Engineer: The target is an anti-sigma factor antagonist from Sphaerisporangium, possibly one domain of it, and the binder is a nanobody.

Target: MDLHLTVQADSTVLRVRGDVDISCSPELRERLLAALEPPRPRLDVDLSEVTFMDASGVAALMAARRRSLRLGGGVCLVSPSSSVRRVLEASGLGSRFPVRLVAAPEPAPPGAKARQASYGASG

Starting nanobody: EVQLVESGGGLVQPGGSLTLSCAASGFTTPISHMAWYRQAPGKKRELVAYIDDDGDEVYMKSVKGRFTISRDNAKNSVYLQMNSLRAEDTAVYYCAAHSGPDRPLYWGQGTLVTVSS

Co-folded model of the target and the binder:
């Protein structure tokens, strides 16, 4: 599991790559909660490069959602992969999260093309 | 030494009930995350129920409404109440726990649940 954090004035984006299971979901939870400190009530979690997630990863997302709501914000999932969508459905928690899909040509993320492979390595 | 000990597995008929217990000992800090996993013959180990330090629960839909995870912090224990058991619930059930992201993940040895007529 690889994590990349981008902090902006009114938003924080945490990009998650690779497999998420109980071996690393506690680290994911800590990083998600840390991204809400100092109080940054809104968090976007980019799940487009997640190759596998089980319900321990969903639990980490739920913990972040709970903290964010107490701060007056929310957690939005950006382009969740098919594996993430499957576990959200399998756990019955998919409706708890707003989902934003990055689609061409809008809303294009700054400096990146939405249609490219999520690693950029295919260039 | 940290130990997790599962108990309560056994043979049960379809539609029956079992309660699994996981007793934790040797932890120097409170357990914050506990889960039940299961591994059926020839399949990968899968999470079926999870509970965090805030008491929030996550279930797979295949068990939601039939299984209930709970914890007793005074006894440092977690439980899995399994109702309306089906043949597909046959597996070795494992307890997993840790007290934080900087702490090791611990596993129990497993308890076998067999659902057969």
């Amino acid at each position: 599991m690889d994590l990349h954090l981008t902090v902006q004035a009114d938003s924080t984006v945490l990009r998650v790559r690779g497999d998420v299971d109980i071996s690393c979901s506690p680290e994911l939870r800590e990083r998600l909660l840390a991204a809400l400190e100092p109080p940054r009530p809104r968090l976007d979690v980019d799940l487009s490069e997640v190759t596998f997630m089980d319900a321990s990863g969903v639990a980490a997302l739920m913990a972040a959602r709970r903290r964010s709501l107490r701060l007056g914000g929310g957690v939005c999932l950006v382009s969740p992969s098919s594996s993430v969508r499957r576990v959200l459905e399998a756990s019955g928690l998919g409706s708890r999260f707003p989902v934003r899909l990055v689609a061409a040509p809008e809303p294009a993320p700054p400096g990146a093309k939405a249609r490219q492979a999520s690693y950029g390595a295919s260039g | 030494e940290v130990q997790l000990v599962e108990s309560g597995g056994g043979l049960v008929q379809p539609g029956g009930s079992l309660t699994l217990s996981c007793a934790a000992s040797g932890f120097t800090t409170p357990i914050s995350h506990m889960a039940w996993y299961r591994q059926a013959p020839g399949k990968k180990r899968e999470l079926v129920a999870y509970i965090d330090d805030d008491g929030d629960e996550v279930y797979m839909k295949s068990v939601k409404g039939r299984f209930t995870i709970s914890r007793d912090n005074a006894k440092n224990s977690v439980y899995l109440q399994m109702n309306s058991l089906r043949a597909e619930d046959t597996a070795v059930y494992y307890c997993a726990a840790h007290s934080g992201p900087d702490r090791p993940l611990y596993w129990g040895q497993g308890t076998l649940v067999t659902v057969s007529s």

What is the site like?

Analyst: It spans helices and loops, mixing the target's nonpolar Ile22, Pro26 and Ala59 with charged residues such as Glu27 and Arg66. Numbering is sequential along each chain, with no antibody scheme. Every structure, gain, loss and tie here is computed rather than measured.

Engineer: The binder's CDR3 Leu105 rests against target Ile22. What is the expected outcome of L105A?

Analyst: Binding is likely much improved, and this variant becomes the incumbent, the design that further substitutions build on. Ala105 touches target Ile22 and Ser23, and binder His98 gains contact with Ile22, though a salt bridge to target Arg66 goes. The smaller side chain may let the loop settle closer.

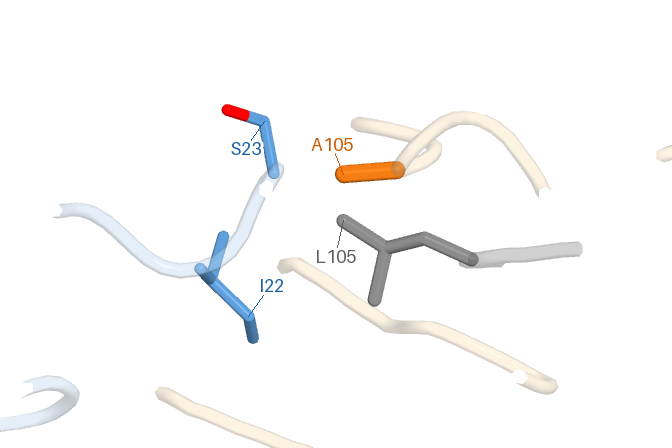
L105A beside target Ile22 and Ser23, with the old side chain gray, the new one orange and target residues blue. These views use one predicted model apiece and draw its polar contacts as dashes; the text counts only contacts that most of the models share.

Engineer: His98 in CDR3 contacts target Ile22, Ser23 and Pro26, and hydrogen-bonds to Ser23's backbone. What happens with H98S?

Analyst: Predicted binding increases greatly, so H98S is carried forward. Ser98 only grazes target Ile22 and Pro26, and that hydrogen bond is gone. Relief of crowding may outweigh the lost contacts.

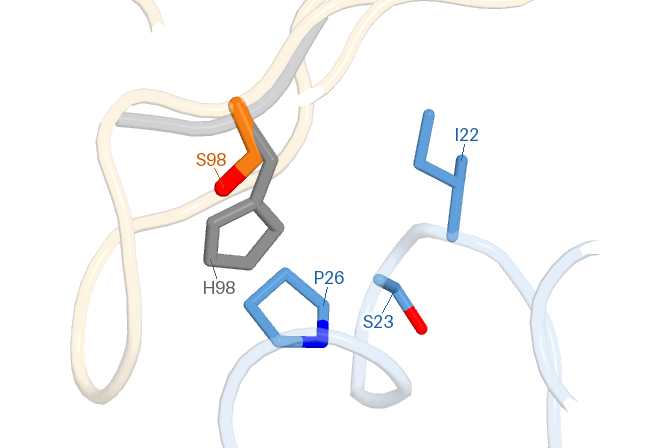
H98S with target Ile22, Ser23 and Pro26.

Engineer: In CDR2, Tyr50 lies against target Ser56 and Ala59, while Asp52 and Asp53 form salt bridges with target Arg29. Is Y50H/D52L/D53I an upgrade?

Analyst: No, a large predicted downgrade, with no reliable bound arrangement. Removing two negative charges beside an arginine is a plausible cause, but this round isolates none of the substitutions.

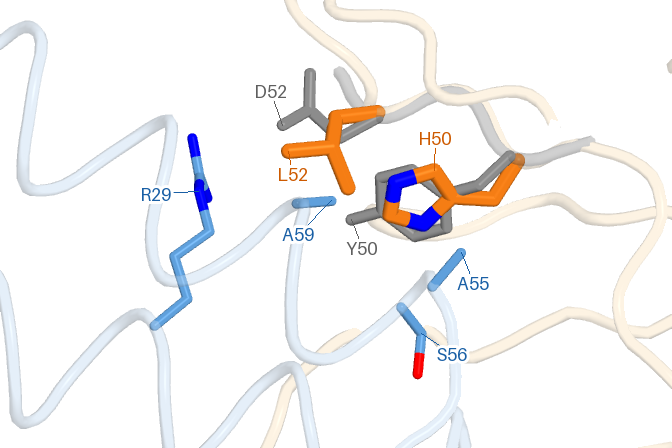
Y50H and D52L laid onto the earlier pose, with target Arg29, Ser56 and Ala59.

Engineer: His33 in CDR1 touches target Pro26. Tighter or looser after H33A?

Analyst: Looser, by prediction. Ala33 meets target Ile22 instead, and binder Asp53 loses its salt bridge to target Arg29. The histidine ring may help position the neighbouring loops in this design.

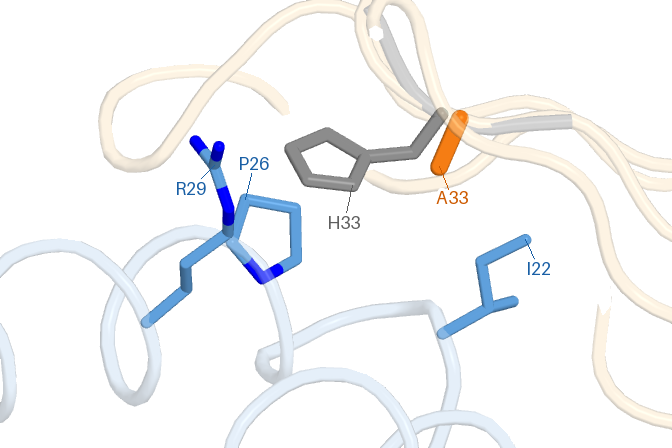
H33A with target Ile22, Pro26 and Arg29.

Engineer: Binder His33 touches target Pro26, Ala35 in CDR1 grazes target Ile22, and binder Tyr50 meets target Ser56 and Ala59. Does H33Y/A35M/Y50Q make it bind better?

Analyst: No, it is expected to bind far worse, and its placement is uncertain. Extra bulk in CDR1 or the loss of aromatic packing at position 50 could be responsible.

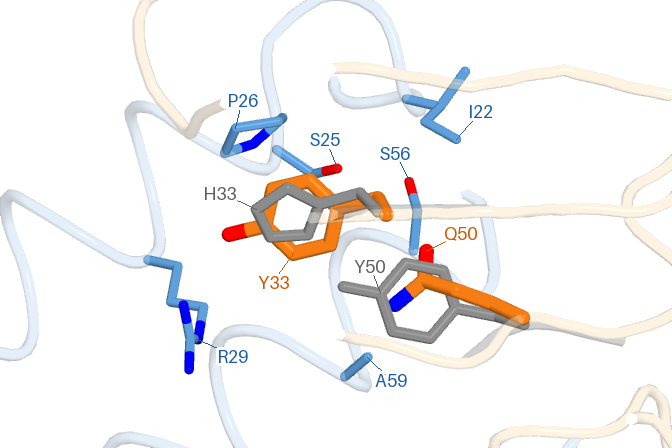
H33Y and Y50Q superimposed on the earlier pose, with target Ile22, Pro26, Ser56 and Ala59.

Engineer: Ser32 in CDR1 has no consistent target contact. Any binding benefit from S32K?

Analyst: None, it is a major predicted liability. No dependable complex emerges, and the old contacts don't explain why.

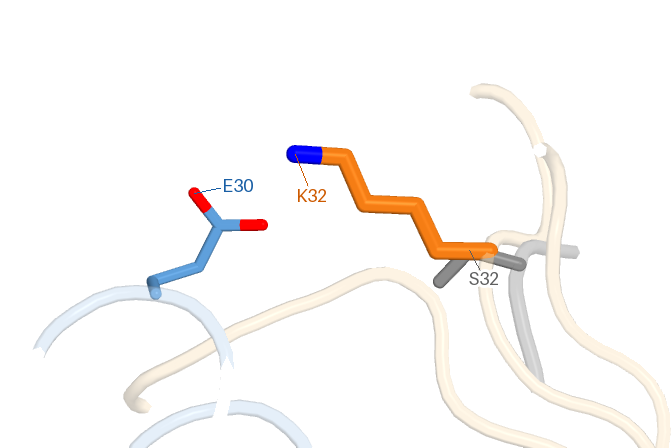
S32K with target Glu30.

Engineer: CDR2's Asp54 pairs with target Arg29. In CDR3, Pro101 meets target Glu27 and Glu30, and Ala105 meets target Ile22 and Ser23. How does D54I/P101M/A105V compare with the incumbent?

Analyst: Binding is likely severely impaired, with no convincing docked position. Lost charge pairing, a more flexible loop and renewed bulk at 105 could each contribute.

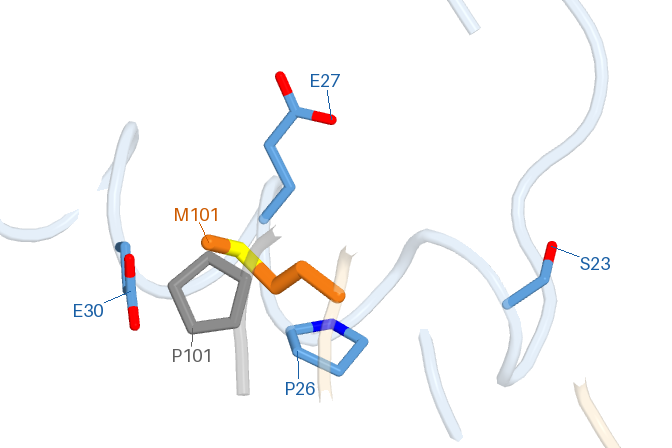
P101M with target Pro26, Glu27 and Glu30.

Engineer: What happens with P101N alone, replacing the proline that lies against target Glu27 and Glu30?

Analyst: Computed binding decreases sharply. Asn101 touches and hydrogen-bonds to target Glu30 but leaves Glu27. Proline restricts the backbone, so it may hold CDR3 in a shape worth more than the new bond.

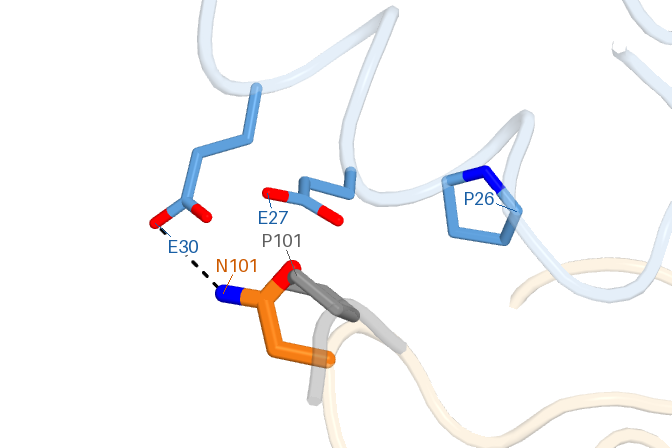
P101N with target Pro26, Glu27 and Glu30.

Engineer: CDR2's Asp52 and Asp56 pair with target Arg29 and Arg66 respectively, and CDR3's Gly100 brushes target Pro26. Is D52W/D56Y/G100W an upgrade?

Analyst: No, a steep downgrade in the predictions, which cannot place the binder reliably. These large aromatics remove two charges and may crowd the interface, though their separate effects are unknown.

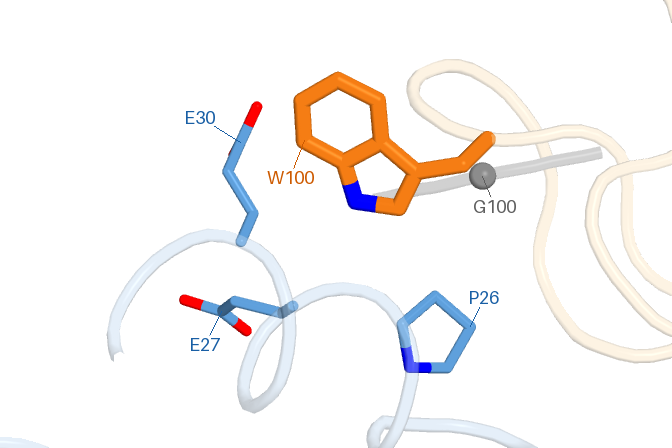
G100W laid onto the earlier pose, with target Pro26, Glu27 and Glu30.

Engineer: Binder Ser32 and CDR3's Pro104 lack steady target contacts, while binder His33 rests on target Pro26. Tighter or looser after S32K/H33A/P104K?

Analyst: Tighter, as modelled, making this the new incumbent. Lys32 takes over the contact with target Pro26, Ala33 meets target Ile22, and Lys104 skims target Ser23. Binder Ser98 and Arg103 gain hydrogen bonds to the backbones of target Ile22 and Met1 respectively, while binder Tyr37 loses its bond to Ile22.

S32K and H33A each hurt alone, so context matters. Perhaps alanine makes room for Lys32, or Lys104 repositions CDR3, but no single substitution can take the credit.

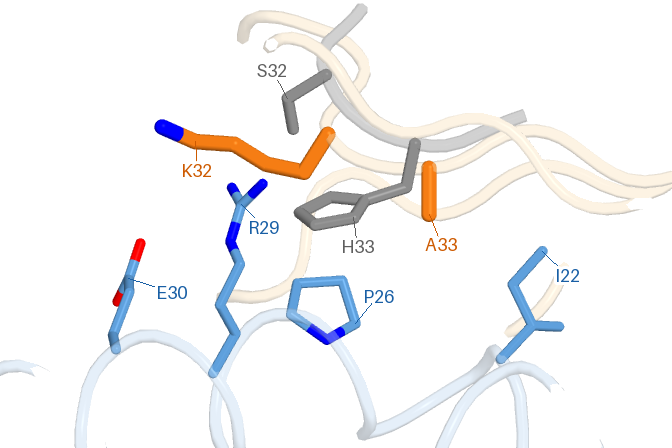
S32K and H33A with target Ile22, Pro26, Arg29 and Glu30.

Engineer: Binder Lys32 now touches target Pro26, and binder Ala105 touches target Ser23. CDR3's Arg103 bonds to target Met1 and pairs with target Glu27. Does K32G/R103T/A105H improve binding?

Analyst: No, predicted binding is far worse, with no trustworthy pose. Losing the long, positive side chains may remove useful contacts, and histidine may overfill position 105.

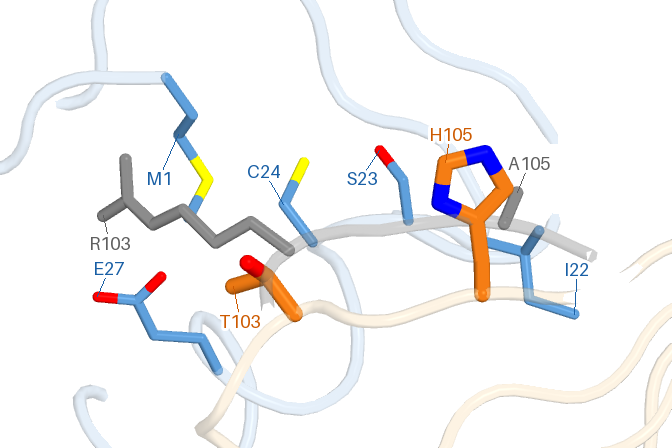
R103T and A105H with target Met1, Ser23 and Glu27.

Engineer: Binder Ser98 sits against target Ile22 and hydrogen-bonds to its backbone. Any benefit from S98I?

Analyst: None. It is a serious liability in the predictions, and the bound geometry is unresolved. Branched isoleucine probably needs more room than this spot offers, despite the hydrophobic neighbour.

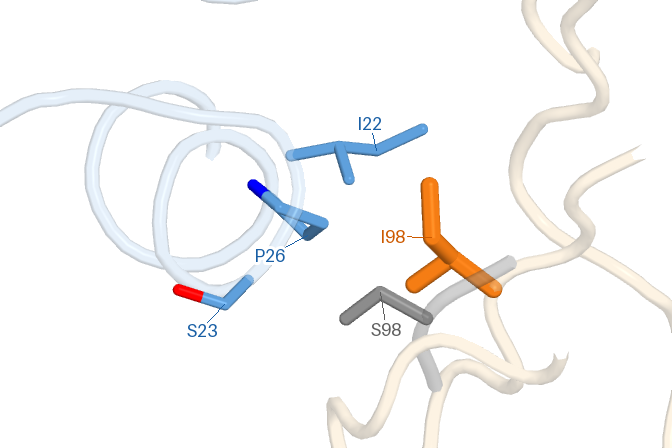
S98I with target Ile22, Ser23 and Pro26.

Engineer: Ala35 in CDR1 only just reaches target Ile22. What is expected from A35Y?

Analyst: Binding is likely impaired relative to the incumbent. Tyr35 packs against Ile22, but the binder shifts. Its Asp54 gains salt bridges to target Arg67 and Arg70, while its Lys32, Ala33 and Leu47 lose packing contacts. The ring seems to push the binder out of a better fit.

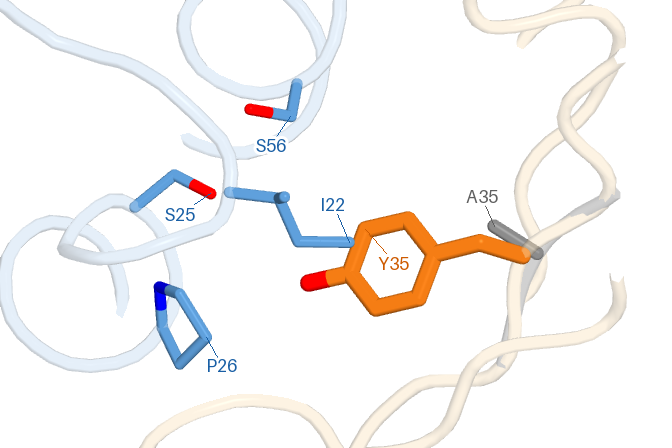
A35Y with the old binder laid onto the new pose, beside target Ile22, Pro26 and Ser56.

Engineer: CDR2's Val58 lies against target Ala59 and Leu93. Binder Ser98 engages target Ile22, and binder Arg103 engages target Met1 and Glu27. What happens with V58E/S98Y/R103L?

Analyst: Expected binding drops heavily, and no clear binding mode appears. Possible causes are a charge on a nonpolar patch, bulk at 98 and the loss of arginine's polar contacts.

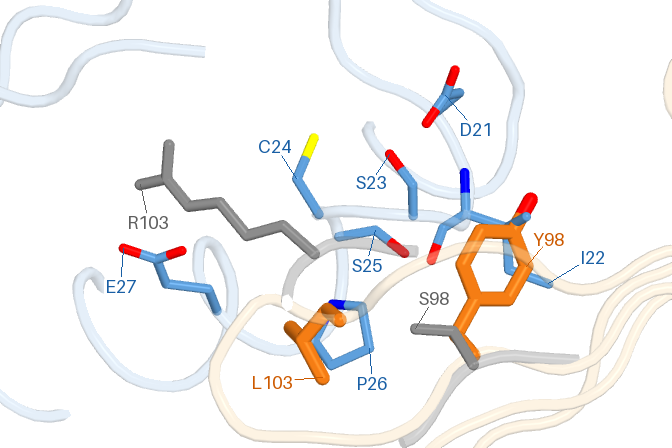
S98Y and R103L superimposed on the earlier pose, with target Ile22, Ser23, Pro26 and Glu27.

Engineer: Is S98R, replacing the serine bonded to target Ile22's backbone, an upgrade?

Analyst: No, a large predicted downgrade. Arg98 touches target Ile22, Ser23 and Pro26 and bonds to Ser23's backbone, much as histidine does, while binder Arg103 loses its bond to target Met1. A large residue here apparently gains local contacts at the expense of the loop's fit.

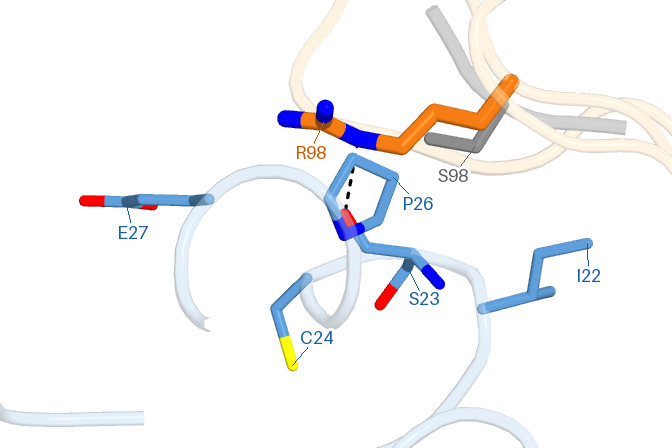
S98R with target Ile22, Ser23 and Pro26.

Engineer: S98A removes that serine's hydroxyl beside target Ile22. Tighter or looser?

Analyst: Neither, really. Predicted binding is about the same, and the incumbent keeps Ser98. Ala98 still touches Ile22 without the hydrogen bond, suggesting that small size matters more than the bond.

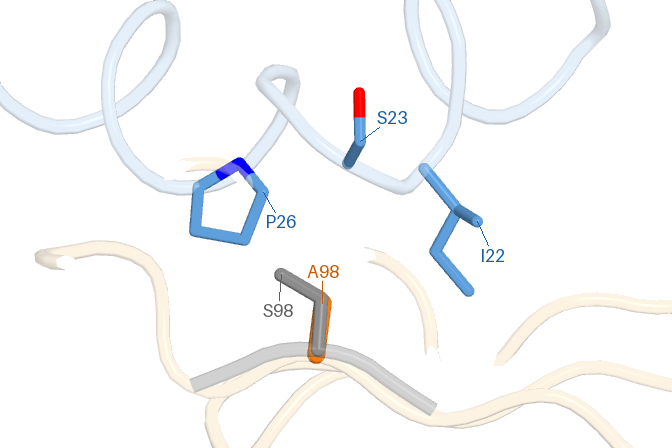
S98A with target Ile22, Ser23 and Pro26.

Engineer: Which design comes out best overall?

Analyst: The one carrying S32K/H33A/H98S/P104K/L105A. It is predicted to bind far better than the start, with a confidently modelled interface.

Its sequence: EVQLVESGGGLVQPGGSLTLSCAASGFTTPIKAMAWYRQAPGKKRELVAYIDDDGDEVYMKSVKGRFTISRDNAKNSVYLQMNSLRAEDTAVYYCAASSGPDRKAYWGQGTLVTVSS

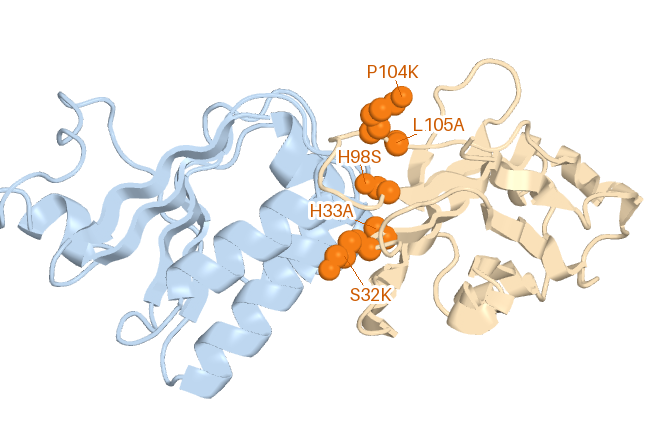
The final complex, with the target pale blue, the binder pale orange and side chains that differ from the start as orange spheres.

Engineer: So what does this target want from a binder?

Analyst: The predictions favor a close fit around target Ile22 and Ser23. On the binder, that means serine or alanine at 98 and alanine at 105 and 35, with Tyr37, Tyr50 and Ala96 also packing against Ile22. They favor keeping Pro101, and support Lys32, Ala33 and Lys104 only as a set.

The favored design also matches charges. Binder Asp52, Asp53 and Asp54 face target Arg29, binder Asp56 faces target Arg66, and binder Arg103 and framework Lys61 face target Glu27 and Glu89 respectively. Nonpolar binder Val58 covers target Ala59 and Leu93. These preferences are less certain, since they rest on modelled contacts and combined substitutions.

Above all, the predictions favor avoiding bulk at binder positions 35, 98 and 105, even where a larger side chain adds contacts.